Mutating a minibinder against ArcD

The target was the arginine/ornithine antiporter ArcD, with this sequence: MFFTKYVEKMLLITGIGTAAAFAYAFFPQWAVTNIGQLPYLEQDFVFYQHWGIMVGMMGVMMIGAAFKPQWRESIMLYSAVEKGFMVILLLTNLGNPHINGFILAGVMDTVVVLWTLGYWWEQKRAADVSIAMR

The starting minibinder had this sequence: GEQLIKLYIYLIIQMIVYIIMIIKTISKIIKVIEKIEENDDDDDDDGEELEDELENLLVLLFLMILHYMHLVFMQGFVFQRIIQEEEEEEEEE

All structures and binding effects described here were computed by a model, not measured.

The first design carried Y18F and F73I. Tyr18, on the binder's first helix, lay against the target's Val81, and Phe73, on its second helix, against the target's Val46 and His50. Assessed against ArcD, the variant showed a predicted gain in affinity. Phe18 added the target's Tyr78 to its contacts, while Ile73 kept only His50. A less polar ring may have suited that patch, but neither mutation could be credited alone. Both were carried forward as the running best.

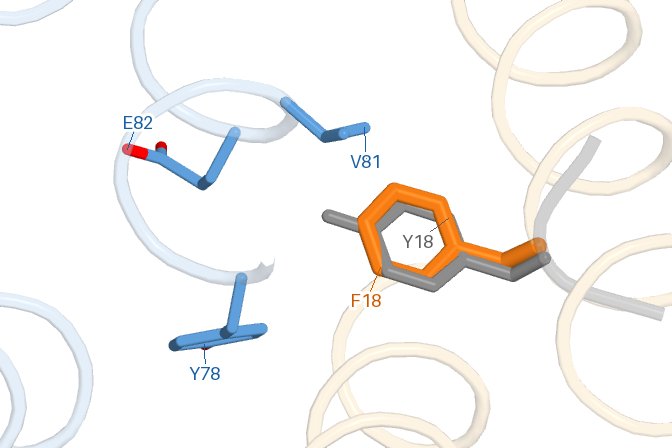
Y18F is shown with the old side chain in gray, the new one in orange and the target's Tyr78, Val81 and Glu82 in blue. Only one of the repeated predictions is pictured each time, with dashes for its possible hydrogen bonds; the text goes by what most predictions agree on, which may be fewer bonds.

Next came V59Y and L66S. Val59 rested on the target's Trp71, and Leu66 only grazed its Met54. Carrying these mutations, the binder formed a far weaker predicted interaction than the running best. It could not be placed reliably on the target, so there were no contacts to explain why. Tyrosine may have been too bulky for the valine's space.

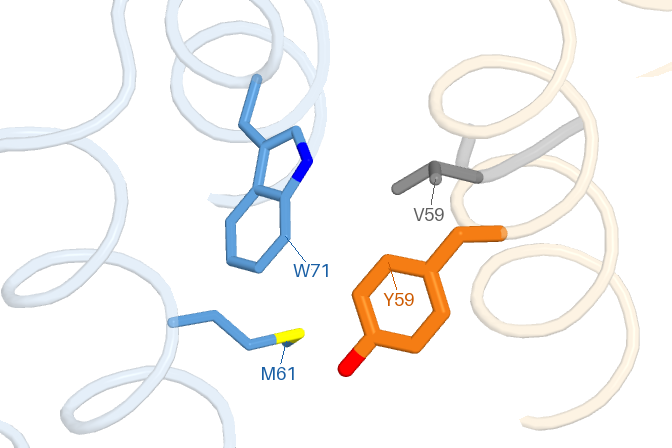
V59Y is shown with the target's Met61 and Trp71.

Q3V and Y10L both altered the first helix. Gln3 brushed the target's Asn93 and Asn96, while Tyr10 packed against its Phe85 and Leu89 and hydrogen-bonded to the Phe85 backbone. On the target, the prediction was a large impairment, with no dependable binding pose. Losing the well-connected aromatic ring seemed the likelier cause, though the mutations were not separated.

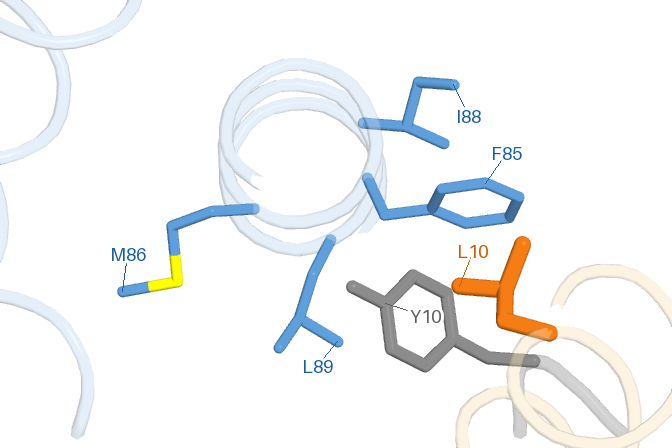
Y10L is shown with the target's Phe85, Met86, Ile88 and Leu89.

Another design paired L60G with E88A. Leu60, on the second helix, touched the target's Ser74 and Leu77, and Glu88 had no lasting contact. The pair was predicted to strengthen binding and joined the running best. Gly60 hardly reached Ser74, and Ala88 stayed off the interface. Elsewhere, the binder's Asn56 gained a hydrogen bond to the Ser74 backbone and its Met64 met Leu77, although some other contacts were lost. Removing a side chain may have let the helix settle differently against the target.

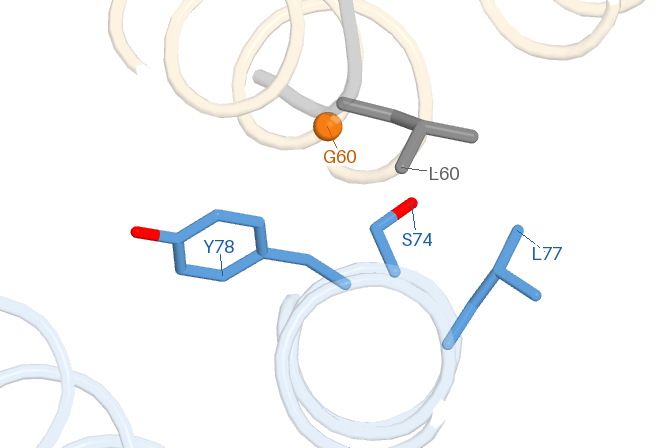
L60G is shown with the target's Ser74, Leu77 and Tyr78.

Y10D and E55A replaced two hydrogen-bonding residues: Tyr10, bonded to the backbone of the target's Phe85, and Glu55, which both bonded to and lay against the target's Trp71. This variant's modelled binding was much weaker than that of the running best. Asp10 scarcely reached Phe85, and Ala55 only skimmed Trp71. Both were probably too short, and a charged aspartate is a poor partner for a hydrophobic surface.

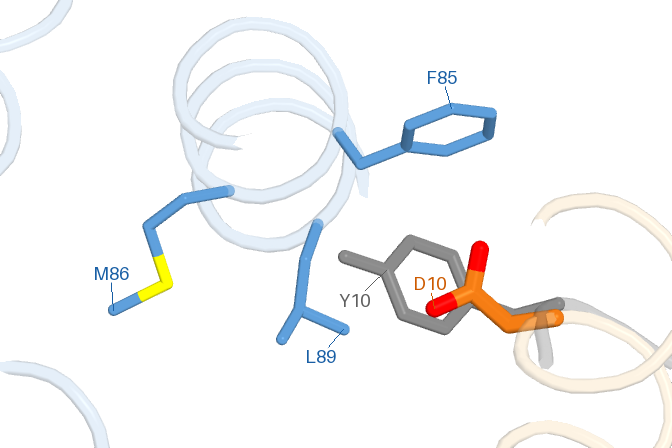
Y10D is shown with the target's Phe85, Met86 and Leu89.

L63A and M64F changed neighbors in the second helix. Leu63 touched the target's Met61 and Tyr78, and Met64 its Leu77. The variant was predicted to bind better, and both mutations were kept. Ala63 held the same partners, while Phe64 spanned Leu77 and Tyr78. The binder's Tyr10 also gained a hydrogen bond to the target's Met86 backbone, and its Glu55 and Asn56 reached the target's Gln70. A small residue beside an aromatic one may have fitted more closely around Tyr78.

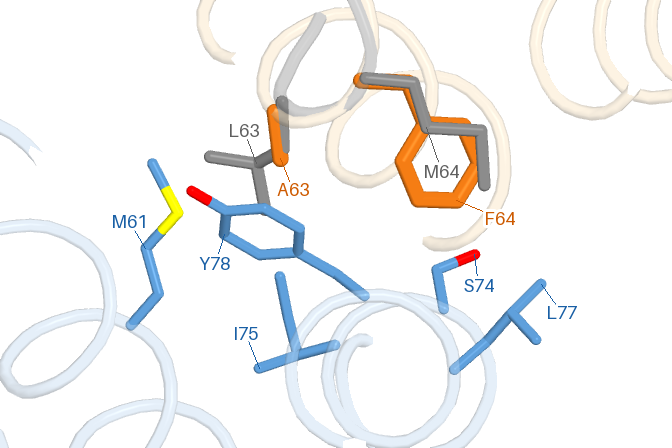
L63A and M64F are shown with the target's Met61, Ser74, Ile75, Leu77 and Tyr78.

F18W and N56V followed. Phe18 sat on the target's Tyr78 and Val81, while Asn56 touched its Gln70 and formed hydrogen bonds with its Ser74. Against the target, the variant showed a large loss in computed affinity. Trp18 extended to the target's Glu82, but Val56 bonded to Ser74 only through its own backbone, and nearby packing on the target's Gln70 and Trp71 thinned. Losing the asparagine amide was a plausible cause, though the bulk of tryptophan could have contributed.

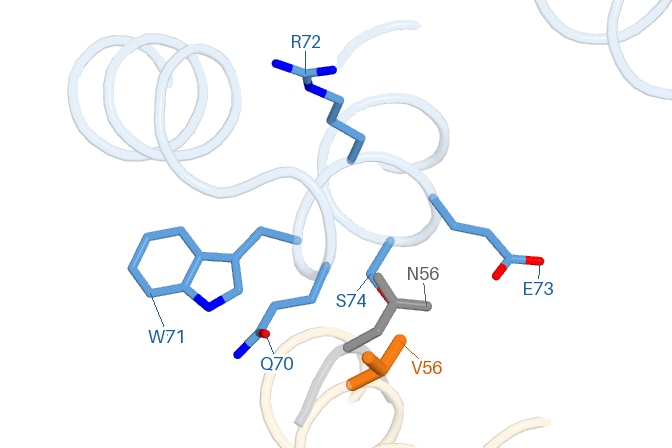
N56V is shown with the target's residues from Gln70 to Ser74.

F18Y restored the original tyrosine, alongside L57Y. Phe18 contacted the target's Tyr78 and Val81, and Leu57 sat at the edge of its Ser74. With these mutations, the binder's predicted interaction roughly matched that of the running best, which stayed in place. Tyr18 kept both partners and Tyr57 remained peripheral. This suggested that the hydroxyl at position 18 mattered little in this background.

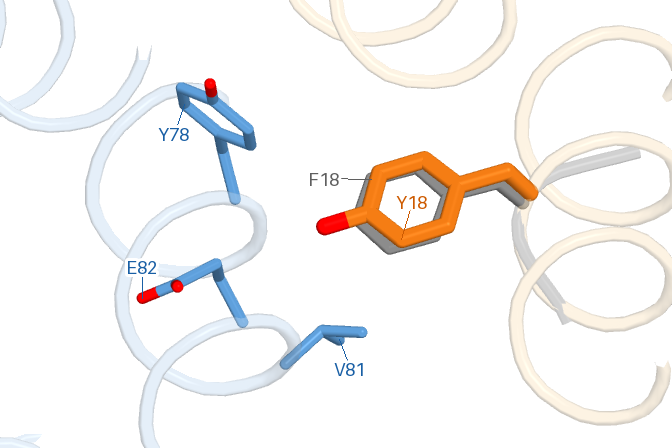
F18Y is shown with the target's Tyr78, Val81 and Glu82.

M21T and H70F changed a residue on each helix. Met21 lay against the target's Leu77 and Val81. His70 hydrogen-bonded to the target's His50 and nestled among that residue, Trp51 and Met54. The computed effect was a severe impairment, and no reliable pose emerged. Phenylalanine cannot make histidine's hydrogen bond, and threonine lacks methionine's hydrophobic reach, so either could have been responsible.

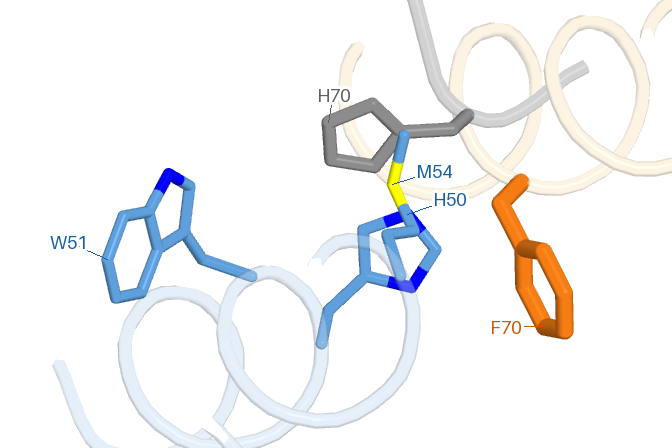
H70F is shown with the target's His50, Trp51 and Met54.

The next design combined Q14L and L57N. Gln14 leaned on the target's Phe85, and Leu57 made only glancing contact with its Ser74. The mutations were predicted to weaken binding greatly. The binder's placement became uncertain, leaving the cause unresolved. Branched leucine might have fitted poorly beside Phe85, or asparagine might have unsettled the second helix.

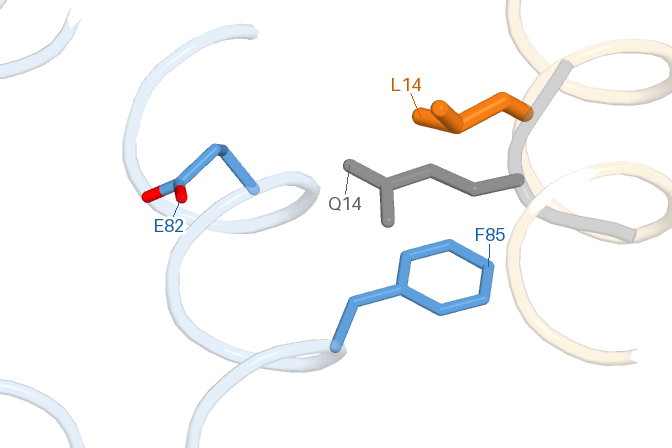
Q14L, with the variant laid onto the earlier design's pose, is shown with the target's Glu82 and Phe85.

I13S and M74Q made two hydrophobic positions polar. Ile13 touched the target's Phe85, and Met74 its Phe47 and His50. The variant's modelled binding was on par with that of the running best, and it was not kept. Ser13 still met Phe85. Gln74 left His50 but stayed on Phe47 and hydrogen-bonded to its backbone, while the binder's Tyr10 lost its bonds to the target's backbone. The gains and losses may have cancelled.

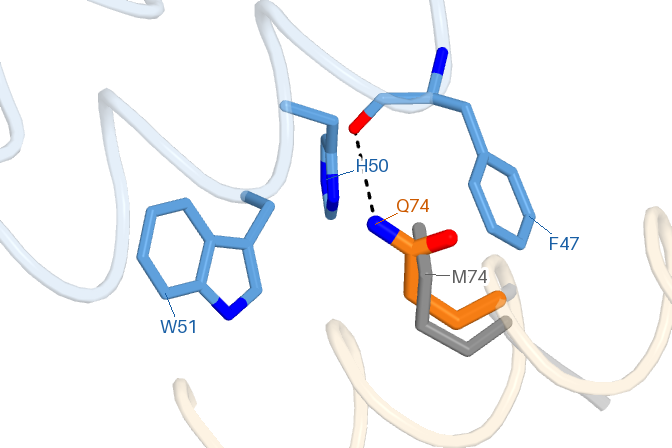
M74Q is shown with the target's Phe47, His50 and Trp51.

L57M came with A63V. Leu57 lay just within reach of the target's Ser74, and Ala63 touched its Met61 and Tyr78. The variant was expected to bind about equally, so the running best stood. Met57 remained marginal, and Val63 added the target's Ile75. However, the binder's Phe62 left Met61 and its His67 lost a hydrogen bond to Tyr78, so valine appeared to fit with no net benefit.

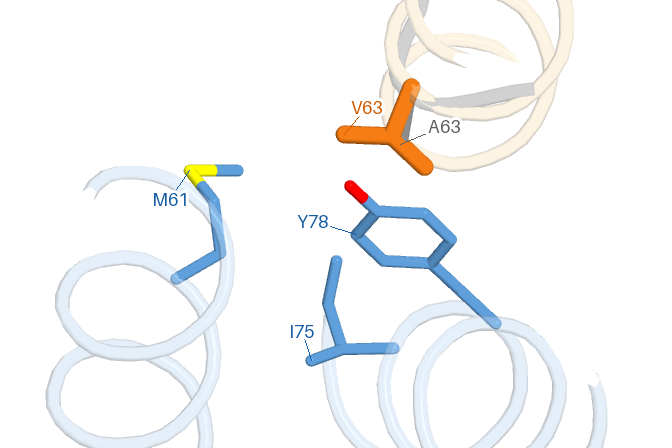
A63V is shown with the target's Met61, Ile75 and Tyr78.

M21L and I73L each introduced a leucine. Met21 rested on the target's Leu77 and Val81, and Ile73 on its His50. Assessed against the target, the variant showed essentially no change in predicted affinity and was set aside. Both leucines kept the old partners, although the binder's His67 lost its bond to the target's Tyr78. These positions seemed tolerant of modest changes in hydrophobic shape.

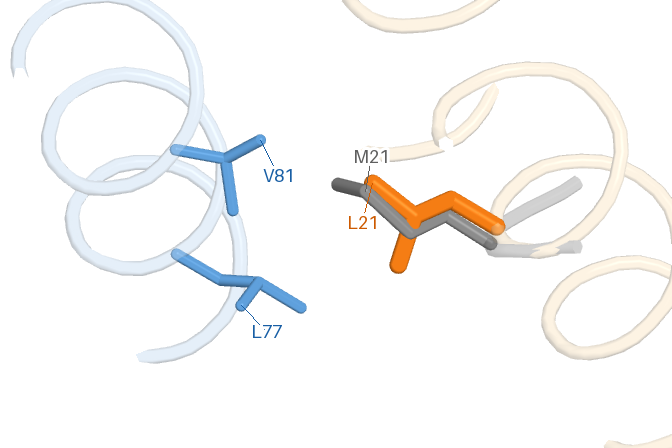
M21L is shown with the target's Leu77 and Val81.

Then came Y10F and M74P. Tyr10 packed against the target's Phe85 and Leu89 and bonded to the backbone of its Phe85 and Met86, while Met74 touched its Phe47 and His50. Carrying this pair, the binder formed a much weaker modelled interaction than the running best. Phe10 lost the hydrogen bonds but kept the packing and added the target's Ile88. Pro74 retained only Phe47. Proline tends to disrupt helices, making it a natural suspect, but this design alone could not rule out the missing hydroxyl.

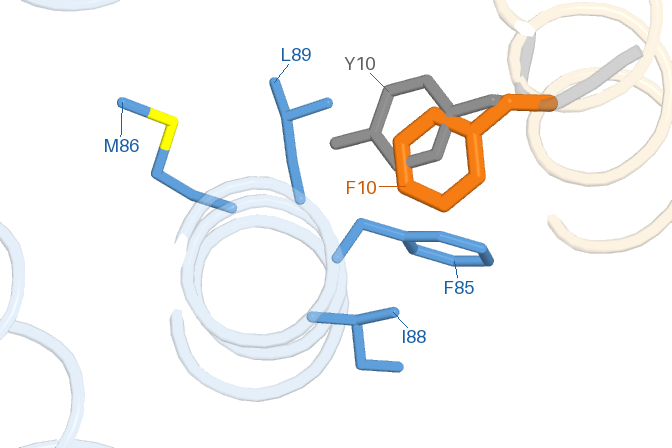
Y10F is shown with the target's Phe85, Met86, Ile88 and Leu89.

Y10G and H70I replaced Tyr10, on the target's Phe85 and Leu89, and His70, on its His50, Trp51 and Met54. The predicted result was a large impairment. Gly10 had almost no contact with Phe85, and Ile70 still touched His50 and Met54 but lost Trp51 and the hydrogen bond to His50. Weakening two distant parts of the interface at once probably accounted for the drop.

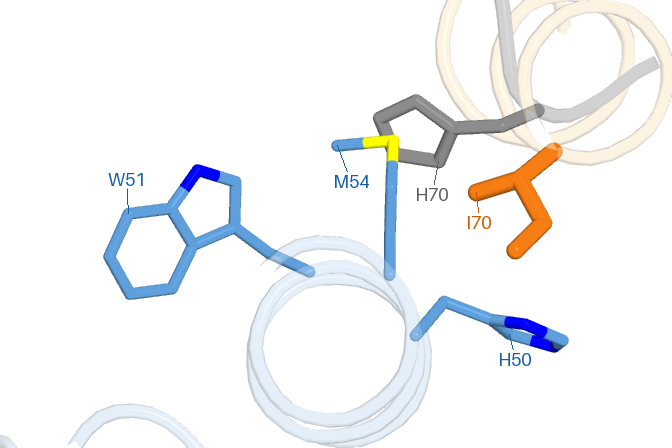
H70I is shown with the target's His50, Trp51 and Met54.

I13Q and F77Y altered Ile13, which touched the target's Phe85, and Phe77, which touched its Phe47. They were predicted to leave binding about unchanged and were not carried forward. Gln13 only grazed Phe85, while Tyr77 kept Phe47 and hydrogen-bonded to the target's Asp44 and the backbone of its Gln43 and Asp44. The new bonds may only have repaid the lost packing or the cost of shedding water.

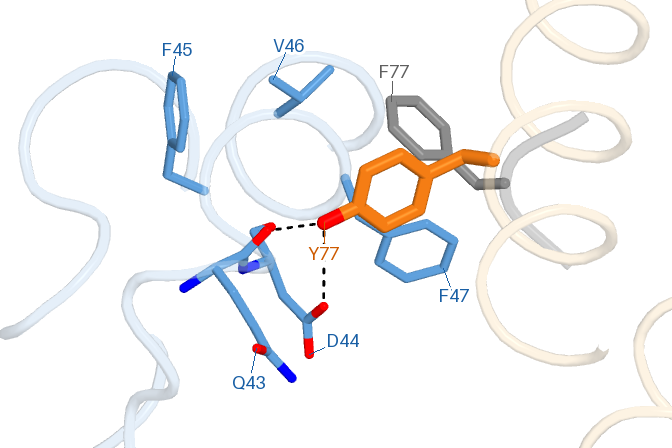
F77Y is shown with the target's residues from Gln43 to Phe47.

E55D was paired with F77M. Glu55 lay against the target's Gln70 and Trp71, hydrogen-bonding to the latter, and Phe77 sat on its Phe47. Computed binding for this variant was level with that of the running best, which was retained. The shorter Asp55 lost Trp71 and merely brushed Gln70, while Met77 covered the target's Val46 as well as Phe47. Either the Trp71 bond was dispensable or the added packing made up for it.

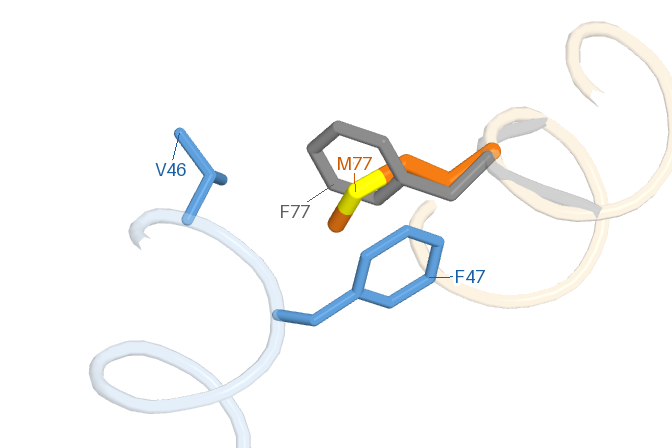
F77M is shown with the target's Val46 and Phe47.

G60E and F62E put two glutamates into the second helix. Gly60 had only faint contact with the target's Ser74, and Phe62 rested on its Met61. The variant was predicted to bind far worse. Glu60 hydrogen-bonded to Ser74, but Glu62 found no steady partner, and the binder's Asp52, Glu55 and Asn56 all came off the target's Gln70. Added bulk and charge may have displaced the helix, compounding the loss of a hydrophobic contact.

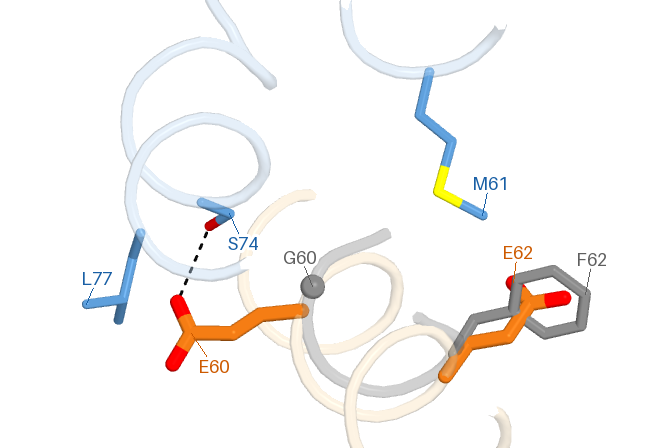
G60E and F62E are shown with the target's Met61, Ser74 and Leu77.

Y10F was also tried with M21L. Tyr10 had its packing and backbone hydrogen bonds around the target's Phe85, and Met21 touched the target's Leu77 and Val81. The variant showed no real change in predicted affinity, and the running best remained. Phe10 lay against the target's Phe85, Ile88 and Leu89, and Leu21 kept Val81. The ring at position 10 therefore seemed to matter more than the hydroxyl, which pointed to proline as the problem when Y10F was paired with M74P.

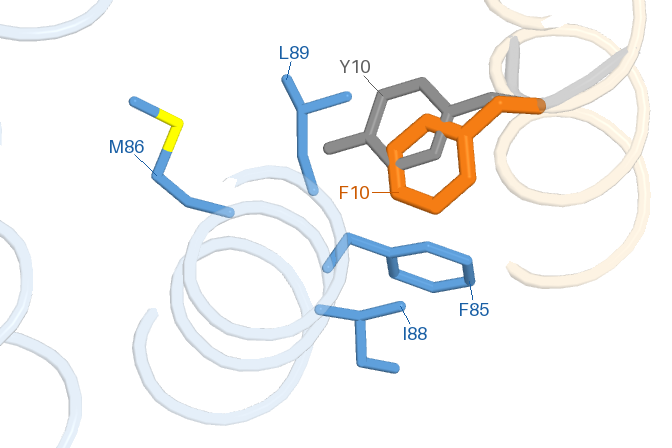
Y10F is shown beside the target's Phe85, Met86, Ile88 and Leu89.

The best design overall carried Y18F, L60G, L63A, M64F, F73I and E88A, and was predicted to bind far better than the starting design. Its sequence was: GEQLIKLYIYLIIQMIVFIIMIIKTISKIIKVIEKIEENDDDDDDDGEELEDELENLLVGLFAFILHYMHLVIMQGFVFQRIIQEEEAEEEEE

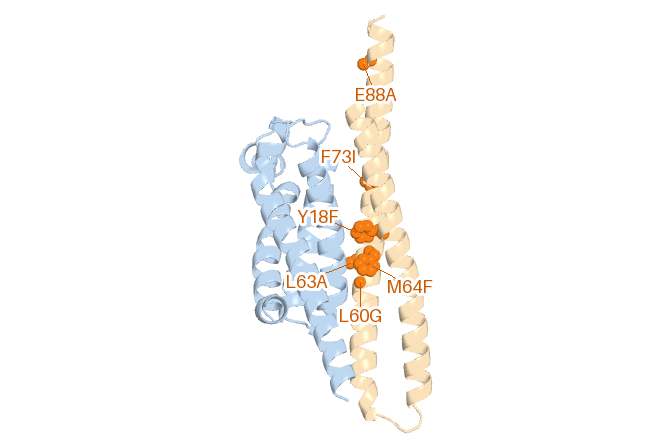
The whole final complex is shown with the target in pale blue, the binder in pale orange and the side chains that differ from the start as orange spheres.

For a binder to this face of ArcD, the predictions favored a largely hydrophobic surface with a few well-placed polar groups. Because mutations came in pairs, the preferences at single positions are inferences. On the first helix, they favored tyrosine or phenylalanine at position 10, against the target's Phe85 and Leu89, and at 18, against its Tyr78 and Val81. Methionine or leucine served at 21.

On the second helix, they favored asparagine at 56 to bond with the target's Ser74, glycine at 60, and alanine or valine at 63 beside a phenylalanine at 64 that covered the target's Leu77 and Tyr78. They also supported keeping Val59 on the target's Trp71, Phe62 on its Met61 and His70 bonded to its His50. The best design further linked His67 to the target's Tyr78 and Arg81 to its Asp44, though neither binder residue was mutated. Position 73 accepted isoleucine or leucine, 74 methionine or glutamine, and 77 phenylalanine, tyrosine or methionine.

The predictions argued against removing the ring at 10, putting hydrophobic residues in place of the hydrogen-bonding ones at 56 and 70, charging 60 and 62 together, or placing proline at 74. An added hydrogen bond was no guarantee of better predicted binding when packing was lost elsewhere.